Interviewer: The binder covers a patch of strands, loops and helix edges on a DUF2171 domain-containing protein from Methylobacterium.

The target sequence is MSTEDIREHMPVIGSDDVHVGTVDHLEGQRIKMTKTDEDAGGKHHYLHIDSIASVADGRITLNRTAAQAKDEWATAD

The starting antibody Fv is VH: QVQLVQSGAEVKKPGSSVKVSCKASGYTEIGRVFNWVRQAPGQGLEWMGEIDTEDGDTYYNEKFKAKATITADKSTSTAYMELSSLRSEDTAVYYCARVDRRVLDGFAYWGQGTTVTVSS VL: DIQMTQSPSSLSASVGDRVTITCRASQDIGRGLNWYQQKPGKAPKLLIYYANKLASGVPSRFSGSGSGTDFTFTISSLQPEDIATYFCQQGYHLPFTFGGGTKVEIK

Backbone model:
Amino acid sequence: MSTEDIREHMPVIGSDDVHVGTVDHLEGQRIKMTKTDEDAGGKHHYLHIDSIASVADGRITLNRTAAQAKDEWATAD
Amino acid sequence: QVQLVQSGAEVKKPGSSVKVSCKASGYTEIGRVFNWVRQAPGQGLEWMGEIDTEDGDTYYNEKFKAKATITADKSTSTAYMELSSLRSEDTAVYYCARVDRRVLDGFAYWGQGTTVTVSS
Amino acid sequence: DIQMTQSPSSLSASVGDRVTITCRASQDIGRGLNWYQQKPGKAPKLLIYYANKLASGVPSRFSGSGSGTDFTFTISSLQPEDIATYFCQQGYHLPFTFGGGTKVEIK
């Protein structure tokens, strides 16, 4: 899996094709997602790159459903 | 060369506070986030929390949330950690650490550590 | 919080021996595990990241393997300068957590 294709503003989509968030930037092994995404609740969230199944067609697809991703993501204070 | 340089050792009395600094210097492609890690004498490592210097976001290990306040000054590439209501069990070496972004690494850069001694 | 159980807590081996240290995560962390070396009085030094990738400037006798919950760190041929304490650390979920450490000594 290659993270070099990950770009700011890419949508992050669950394995069920449901929206999770929008990429803000990479921080080491973590994707930080924007707080302005309508699913973000006004806060930034982190997911680890091992939750990624693919990076293609201008989007990130996760290896877990959107609900699973939101259940495990880290939320900034 | 990338360096994280921390403020000097501190000897404090119980009930006081201390503010440790960590300045990033040198050209670097390091991440945006400063991490704080403590090590009590003869003990292992404990992650205390982090701050993203670009947007000010923090995350605290719940164990230290009432003890530590993490701040940063983006213009000087400096992070701070203030420890309040010091007790003898707060005696430890406090490290700052950062990733070397884009290479998927762990904490590639560490400060030299700041020893805080709390003695009655 | 994700608990990292590191074993053994200490070991003693001869120069040239193969050394193996393990870490077990309390839940699946993918490959989000890093290994550090710490010598007395010094800051930790990153050796292995993302389970099996060698950090810049680190000798090839150091290696890591595993994913999910079970991870192994290996020194293929122990050298005198490898006397140190070694820590695993998961970077998969906040708060990040470290293993208890493994103190490595020369017989």
């Amino acid at each position: 899996m290659s993270t070099e294709d990950i770009r700011e503003h890419m949508p992050v989509i669950g394995s069920d094709d449901v929206h999770v968030g929008t990429v803000d930037h990479l921080e080491g092994q973590r994707i930080k997602m924007t707080k302005t995404d309508e699913d973000a609740g006004g806060k930034h969230h982190y997911l680890h790159i091992d939750s990624i199944a693919s990076v293609a067609d201008g989007r990130i697809t996760l290896n877990r459903t959107a609900a699973q991703a939101k259940d495990e993501w880290a939320t900034a204070d | 060369q990338v360096q994280l340089v921390q403020s000097g050792a501190e000897v404090k009395k119980p009930g006081s506070s201390v503010k440790v600094s960590c300045k990033a210097s040198g050209y670097t492609e390091i991440g945006r986030v400063f991490n704080w890690v403590r090590q009590a004498p003869g003990q292992g490592l404990e992650w205390m929390g982090e701050i993203d210097t670009e947007d000010g976001d923090t995350y605290y290990n719940e164990k230290f949330k009432a003890k530590a306040t993490i701040t940063a000054d983006k213009s000087t590439s400096t992070a701070y950690m203030e420890l309040s209501s010091l007790r003898s069990e707060d005696t430890a070496v406090y490290y700052c650490a950062r990733v070397d972004r884009r290479v998927l690494d762990g904490f590639a850069y560490w400060g030299q550590g700041t020893t805080v001694t709390v003695s009655s | 919080d994700i608990q990292m159980t590191q074993s053994p807590s200490s070991l003693s081996a001869s120069v040239g021996d193969r050394v193996t240290i393990t870490c077990r995560a309390s839940q699946d962390i993918g490959r989000g595990l890093n290994w550090y070396q710490q010598k007395p009085g010094k800051a930790p030094k990153l050796l292995i990241y993302y389970a099996n990738k060698l950090a810049s400037g680190v000798p090839s006798r150091f290696s890591g393997s595993g994913s999910g919950t079970d991870f192994t760190f290996t020194i293929s041929s122990l050298q005198p300068e490898d006397i140190a304490t070694y820590f695993c650390q998961q970077g998969y979920h906040l708060p990040f957590t470290f293993g208890g450490g493994t103190k490595v000594e020369i017989k």

What is that patch like?

Designer: Acidic and basic side chains mix with a few nonpolar ones, and the target's tail runs past the second heavy-chain loop. All structures and binding effects here come from computation, with no laboratory measurement behind them. H: and L: mark the binder's heavy and light chains, target residues have no prefix, and numbering is sequential along each chain. Each trial is compared with the reference, the best design so far.

Interviewer: With H:Tyr59→Arg + L:Leu94→Arg, would the binder hold the target more firmly?

Designer: No, far less firmly, by prediction. H:Tyr59 rests against Thr75 and Ala76, and L:Leu94 against Ala74. The variant has no reliable pose. Two positive charges may suit this uncharged stretch of tail poorly, though their effects can't be separated.

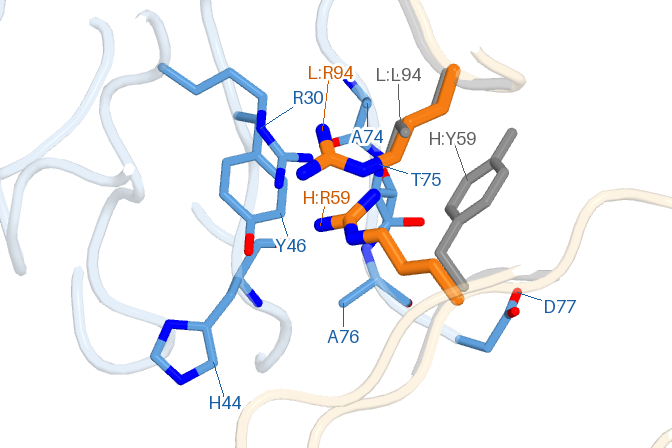
H:Tyr59→Arg + L:Leu94→Arg overlaid on the reference pose near Ala74, Thr75 and Ala76, with old side chains gray, new ones orange and target residues blue. Only one of the repeated predictions is pictured each time, with dashes for its possible hydrogen bonds; the text counts only contacts that most of the models share.

Interviewer: Characterise the binding outcome of H:Arg32→Ser.

Designer: Predicted binding improves, and this becomes the reference. The arginine forms a salt bridge with Asp24 and hydrogen bonds with His25 and Glu27, but sits near the positive Lys32. Serine makes no lasting contact. H:Val33 loses its backbone bond to Glu27, while H:Arg101 settles against that residue. Relief of repulsion, or the rearrangement, may outweigh the lost bonds.

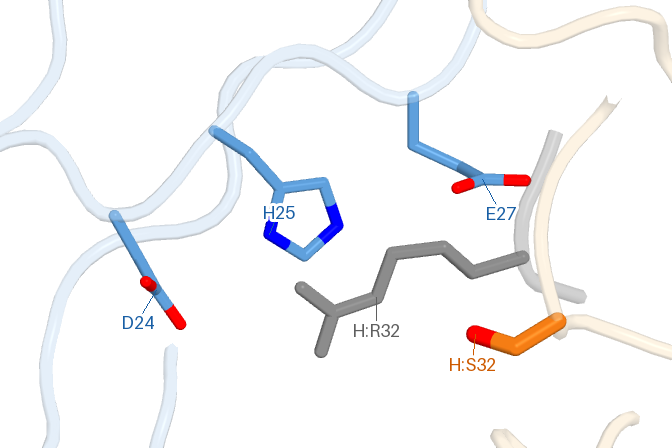
H:Arg32→Ser beside Asp24, His25 and Glu27.

Interviewer: How does L:His93→Asn affect affinity?

Designer: Predicted affinity decreases sharply. In the reference, this histidine in the third light-chain loop only grazes Glu72, whereas asparagine hydrogen-bonds to its backbone. The contacts don't explain the loss.

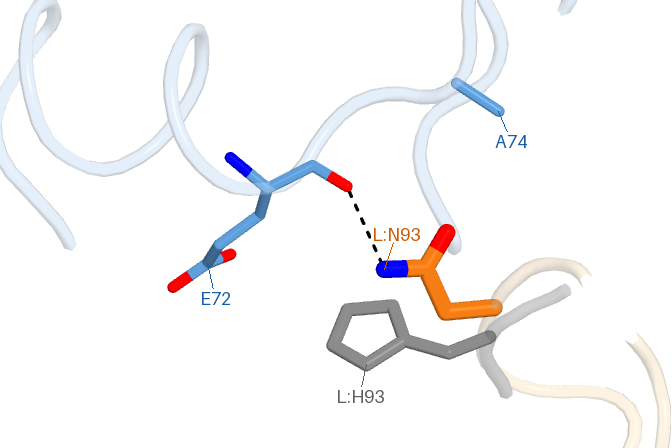
L:His93→Asn beside Glu72 and Ala74.

Interviewer: Explain what L:Gly30→Ser does to binding.

Designer: It impairs binding in the model. The glycine, in the first light-chain loop, hardly reaches Asp50. Serine presses against it and adds a hydrogen bond, but H:Arg101 comes away from Glu27. A local gain may be shifting the fit elsewhere.

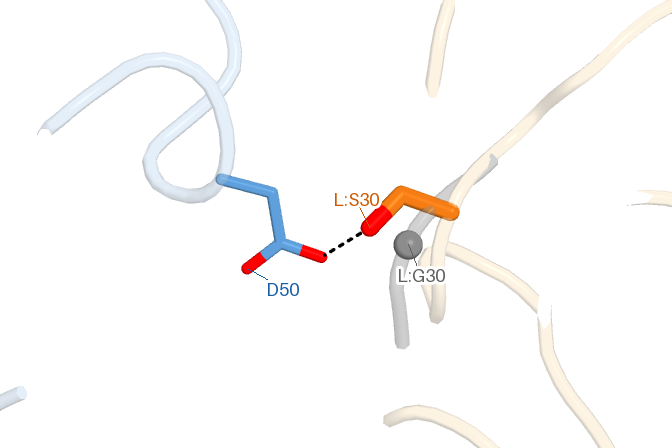
L:Gly30→Ser beside Asp50.

Interviewer: Would H:Val33→Glu + H:Arg101→Leu leave binding unaffected?

Designer: No, it is predicted to drop steeply, with no dependable pose. Both original residues lie against Glu27, and H:Arg101 also forms a salt bridge with it and a backbone bond with Gly28. The pair removes a positive partner and brings another acid near Glu27, plausibly turning attraction into repulsion.

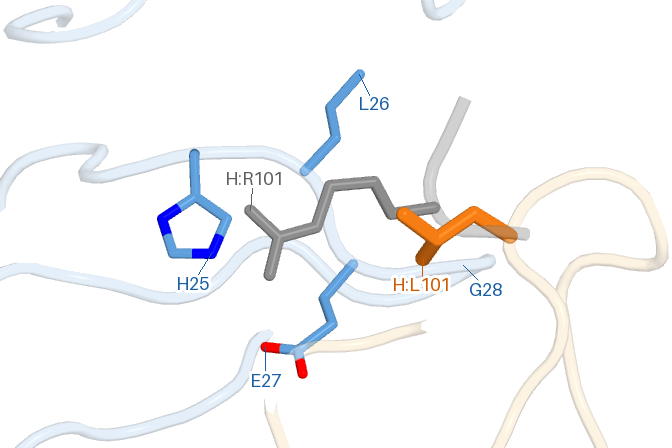
H:Arg101→Leu near Glu27 and Gly28.

Interviewer: Does H:Tyr59→Leu + H:Val99→Ile weaken or strengthen the association?

Designer: It strengthens the modelled association, and both changes carry forward. Leucine keeps the tyrosine's packing with Tyr46, Thr75 and Ala76, giving up Ala74 and a hydrogen bond to the His44 backbone. Isoleucine, in the third heavy-chain loop, lies against Glu27 as valine does. H:Asp57 loses its salt bridge to Lys32. A better nonpolar fit is possible, but neither change can be credited alone.

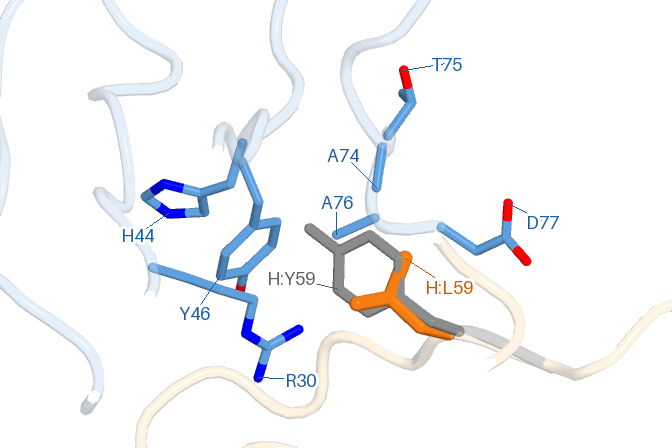
H:Tyr59→Leu near Tyr46, Thr75 and Ala76.

Interviewer: Would H:Asp105→Ser + L:Tyr50→His give a firmer hold?

Designer: Yes, a firmer one is predicted, so this is the new reference. Histidine preserves the tyrosine's packing with Gln29, Ile49 and Asp50, and its hydrogen bond to Asp50. Serine skims Gly28 and Gln29, much as the aspartate skims Gln29. Such similar contacts leave the gain unexplained, though shedding a negative charge near an acidic region might help.

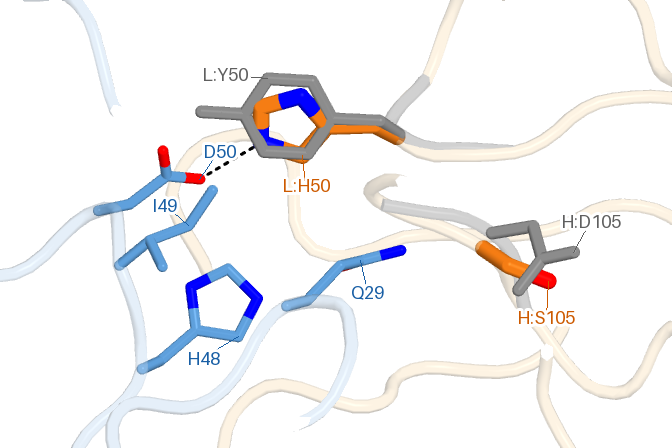
H:Asp105→Ser + L:Tyr50→His near Gln29, Ile49 and Asp50.

Interviewer: What is the outcome of H:Asp57→Glu + L:Arg31→Asn?

Designer: Predicted binding is badly impaired. H:Asp57 sits against Ala76, and L:Arg31 makes a backbone hydrogen bond with Asp50. One change lengthens an acid beside the tail, and the other removes a positive charge near Asp50. No clear pose emerges, and this trial can't apportion the loss.

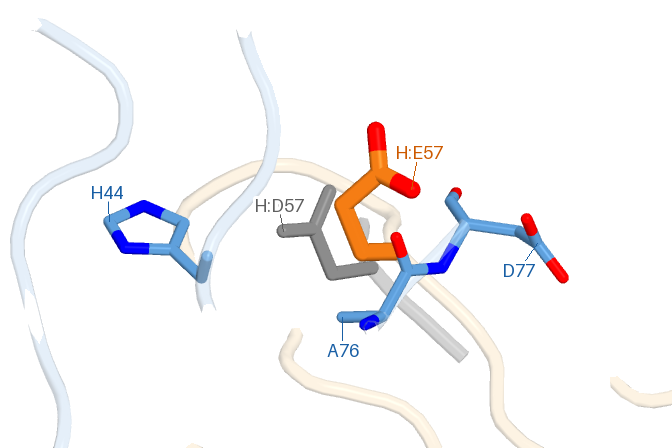
H:Asp57→Glu overlaid on the reference pose near His44, Ala76 and Asp77.

Interviewer: Evaluate the effect of H:Asp57→Arg + L:Gly32→Ser on affinity.

Designer: Computed affinity falls a long way, and the placement becomes uncertain. Arginine reverses the charge of the residue touching Ala76, in a neighbourhood containing Lys35 and Lys43. Serine adds a side chain where glycine brushes Gln29, His48 and Asp50. Repulsion or crowding could be responsible.

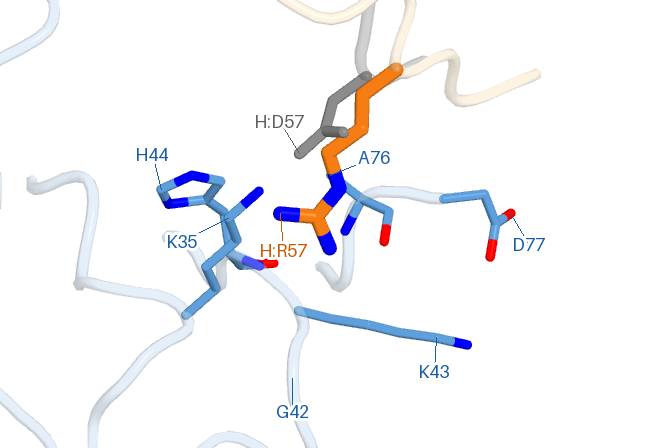
H:Asp57→Arg overlaid on the reference pose near Lys35, Lys43, His44 and Ala76.

Interviewer: What does L:Arg31→Asn do by itself?

Designer: It severely impairs predicted binding, leaving no trustworthy pose. The arginine's bond to Asp50 involves backbone, yet its side chain evidently matters, perhaps through attraction to that acid or by supporting the loop. This change could account for the earlier paired loss, so the effect of H:Asp57→Glu remains unknown.

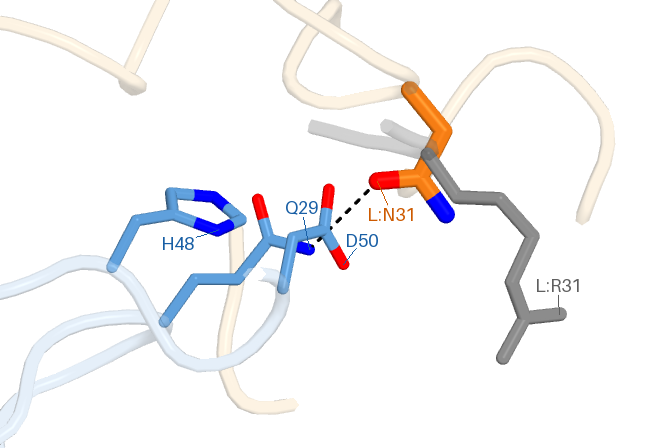
L:Arg31→Asn near Gln29, His48 and Asp50.

Interviewer: Is it true that H:Leu59→Gly would make no difference?

Designer: No, modelled binding drops heavily. Leucine nestles against Tyr46 and Ala76, while glycine keeps no stable contact. H:Asp57 slips from Ala76 to His44, H:Thr58 loses its backbone bond to Asp77, H:Arg101 leaves Glu27, and H:Asp55 nears the like-charged Asp24. A sizeable side chain at H:59 seems to hold the loop against the tail.

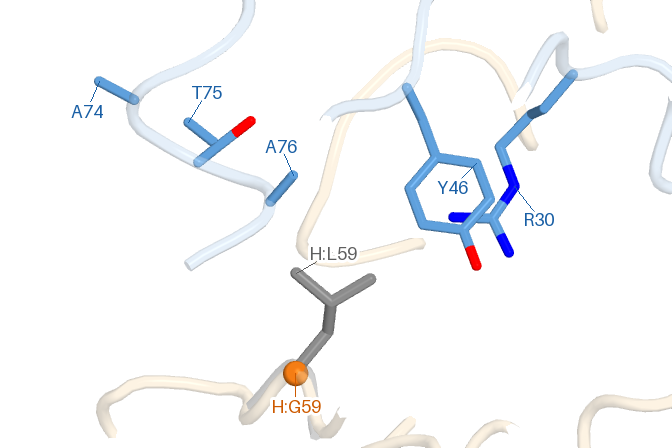
H:Leu59→Gly near Tyr46, Thr75 and Ala76.

Interviewer: Does H:Ile99→Ala + H:Leu104→Ala strengthen or weaken the association?

Designer: It weakens it greatly in the prediction. H:Ala99 only brushes Glu27 and Gly28, where isoleucine packs against Glu27. H:Ala104 retains the packing and backbone bond with Gln29 but no longer reaches Ile49, and H:Arg101 leaves Glu27. Trimming both side chains probably leaves this third loop underpacked.

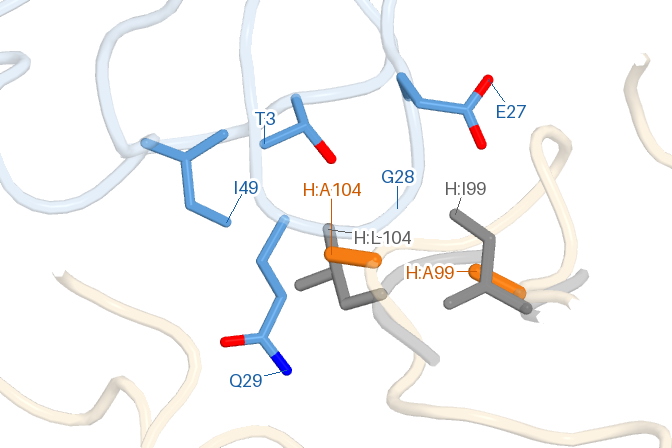
H:Ile99→Ala + H:Leu104→Ala near Glu27, Gly28, Gln29 and Ile49.

Interviewer: Would the binder hold more firmly with H:Leu104→Tyr + L:Phe96→Leu?

Designer: No, the expected hold is much looser, without a convincing pose. H:Leu104 fits against Gln29 and Ile49, and L:Phe96 against Arg30. Tyrosine may be too bulky for the first site, or leucine may poorly replace a flat ring beside arginine.

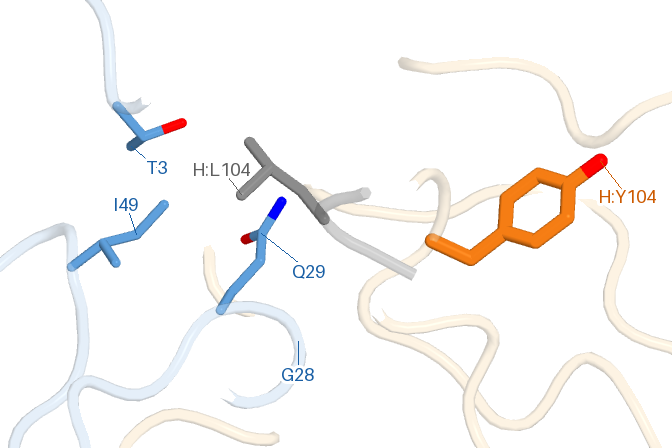
H:Leu104→Tyr near Thr3, Gln29 and Ile49.

Interviewer: Characterise the outcome of H:Asp55→Tyr.

Designer: Predicted binding is strongly impaired. The aspartate, in the second heavy-chain loop, forms a salt bridge with Lys32 and a hydrogen bond with His44. Tyrosine replaces that charge with a large ring, and the model can't settle on a pose. The site appears to prefer an acid.

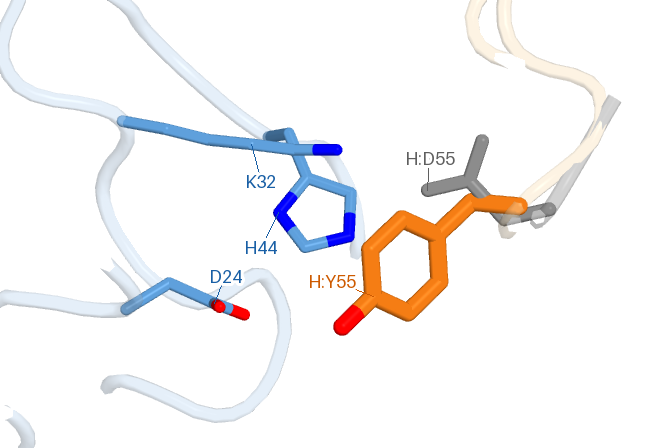
H:Asp55→Tyr overlaid on the reference pose near Asp24, Lys32 and His44.

Interviewer: What effect does H:Ser105→Glu + L:Arg31→Glu have on affinity?

Designer: Predicted affinity decreases steeply, and no reliable pose remains. One acid replaces the serine skimming Gly28 and Gln29, and the other replaces the arginine bonded to Asp50. Repulsion is plausible, but losing L:Arg31 is already costly with a neutral replacement, so H:Glu105 can't be judged separately.

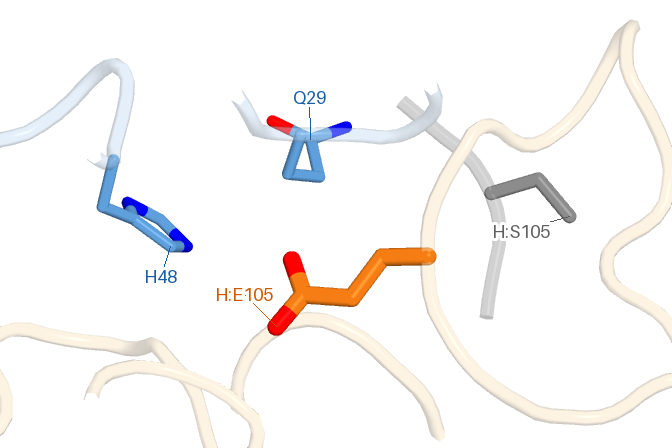
H:Ser105→Glu near Gln29 and His48.

Interviewer: Explain what H:Val33→Asn + H:Asp55→Glu does.

Designer: It enhances predicted binding and becomes the reference. Asparagine keeps valine's packing against Glu27, adding a backbone bond to it and a hydrogen bond to Tyr46. Glutamate keeps the bond to His44, now packs against it too, and pairs with Lys35 instead of Lys32, which H:Asp57 takes up again. H:Leu59 also reaches Ala74.

There are costs: H:Glu55 is near Asp24 and H:Glu50 near Glu27, while H:Arg101 and H:Leu104 lose packing with Glu27 and Gln29 respectively. The wider polar network probably outweighs these, though each change's share is unknown.

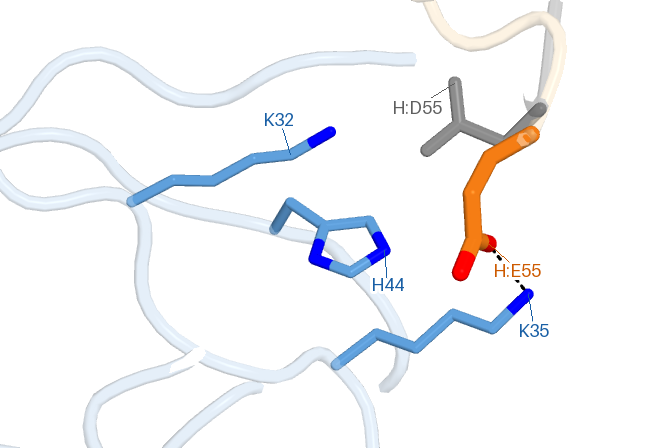
H:Asp55→Glu near Lys32, Lys35 and His44.

Interviewer: Would binding be unaffected by H:Thr58→Val + L:Tyr92→Arg?

Designer: No, a large drop is predicted, with the pose unresolved. H:Thr58 bonds to Asp77 backbone to backbone, which valine could in principle do too. L:Tyr92 lies against His48 and hydrogen-bonds to Arg64, so arginine would bring like charges together. That is a plausible cause, but it isn't isolated.

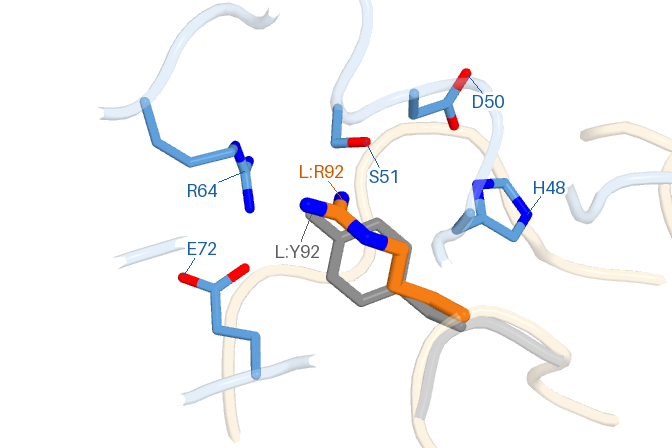
L:Tyr92→Arg overlaid on the reference pose near His48, Arg64 and Glu72.

Interviewer: Does H:Gly56→Ser + H:Asp57→Ile weaken or strengthen the association?

Designer: It is predicted to weaken it greatly, with no credible placement. H:Gly56 just reaches Asp77, while H:Asp57 pairs with Lys32 and touches Ala76. Isoleucine can't form that salt bridge, and serine may strain a turn suited to glycine. Either could contribute.

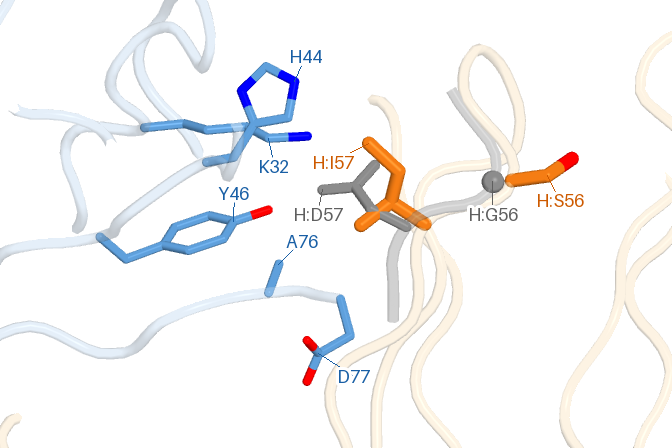
H:Gly56→Ser + H:Asp57→Ile overlaid on the reference pose near Lys32, Ala76 and Asp77.

Interviewer: Which design is best overall?

Designer: The one carrying H:Arg32→Ser + H:Val33→Asn + H:Asp55→Glu + H:Tyr59→Leu + H:Val99→Ile + H:Asp105→Ser + L:Tyr50→His. It is predicted to bind far better than the start, with a confidently modelled interface.

Its sequence is VH: QVQLVQSGAEVKKPGSSVKVSCKASGYTEIGSNFNWVRQAPGQGLEWMGEIDTEEGDTLYNEKFKAKATITADKSTSTAYMELSSLRSEDTAVYYCARIDRRVLSGFAYWGQGTTVTVSS VL: DIQMTQSPSSLSASVGDRVTITCRASQDIGRGLNWYQQKPGKAPKLLIYHANKLASGVPSRFSGSGSGTDFTFTISSLQPEDIATYFCQQGYHLPFTFGGGTKVEIK

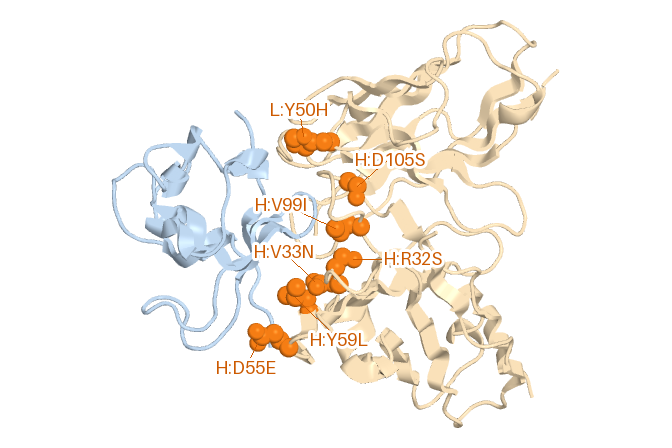
The whole final complex, with the target pale blue, the binder pale orange and side chains that differ from the start as orange spheres.

Interviewer: So what does this target want from a binder?

Designer: The predictions favor acids in the second heavy-chain loop, with H:Glu50 facing Arg30, H:Asp52 and H:Asp57 facing Lys32, and H:Glu55 facing Lys35 and His44. They favor nonpolar bulk at H:59 against Tyr46 and the tail, with aliphatic side chains at H:99 by Glu27 and H:104 by Ile49. The best design has serine at H:32 and a neutral hydrogen-bonding residue at H:33. On the light chain, it keeps L:Arg31 and L:His50 by Asp50, and rings at L:92, L:93 and L:96.

Single changes argue against removing the side chain at H:59, putting tyrosine at H:55, serine at L:30, or asparagine at L:31 or L:93. Paired changes suggest, less securely, avoiding new acids near Glu27 or Asp50, arginine near Arg64 or the tail, and shrinking H:99 and H:104 together. An extra hydrogen bond alone is no promise of better predicted binding here.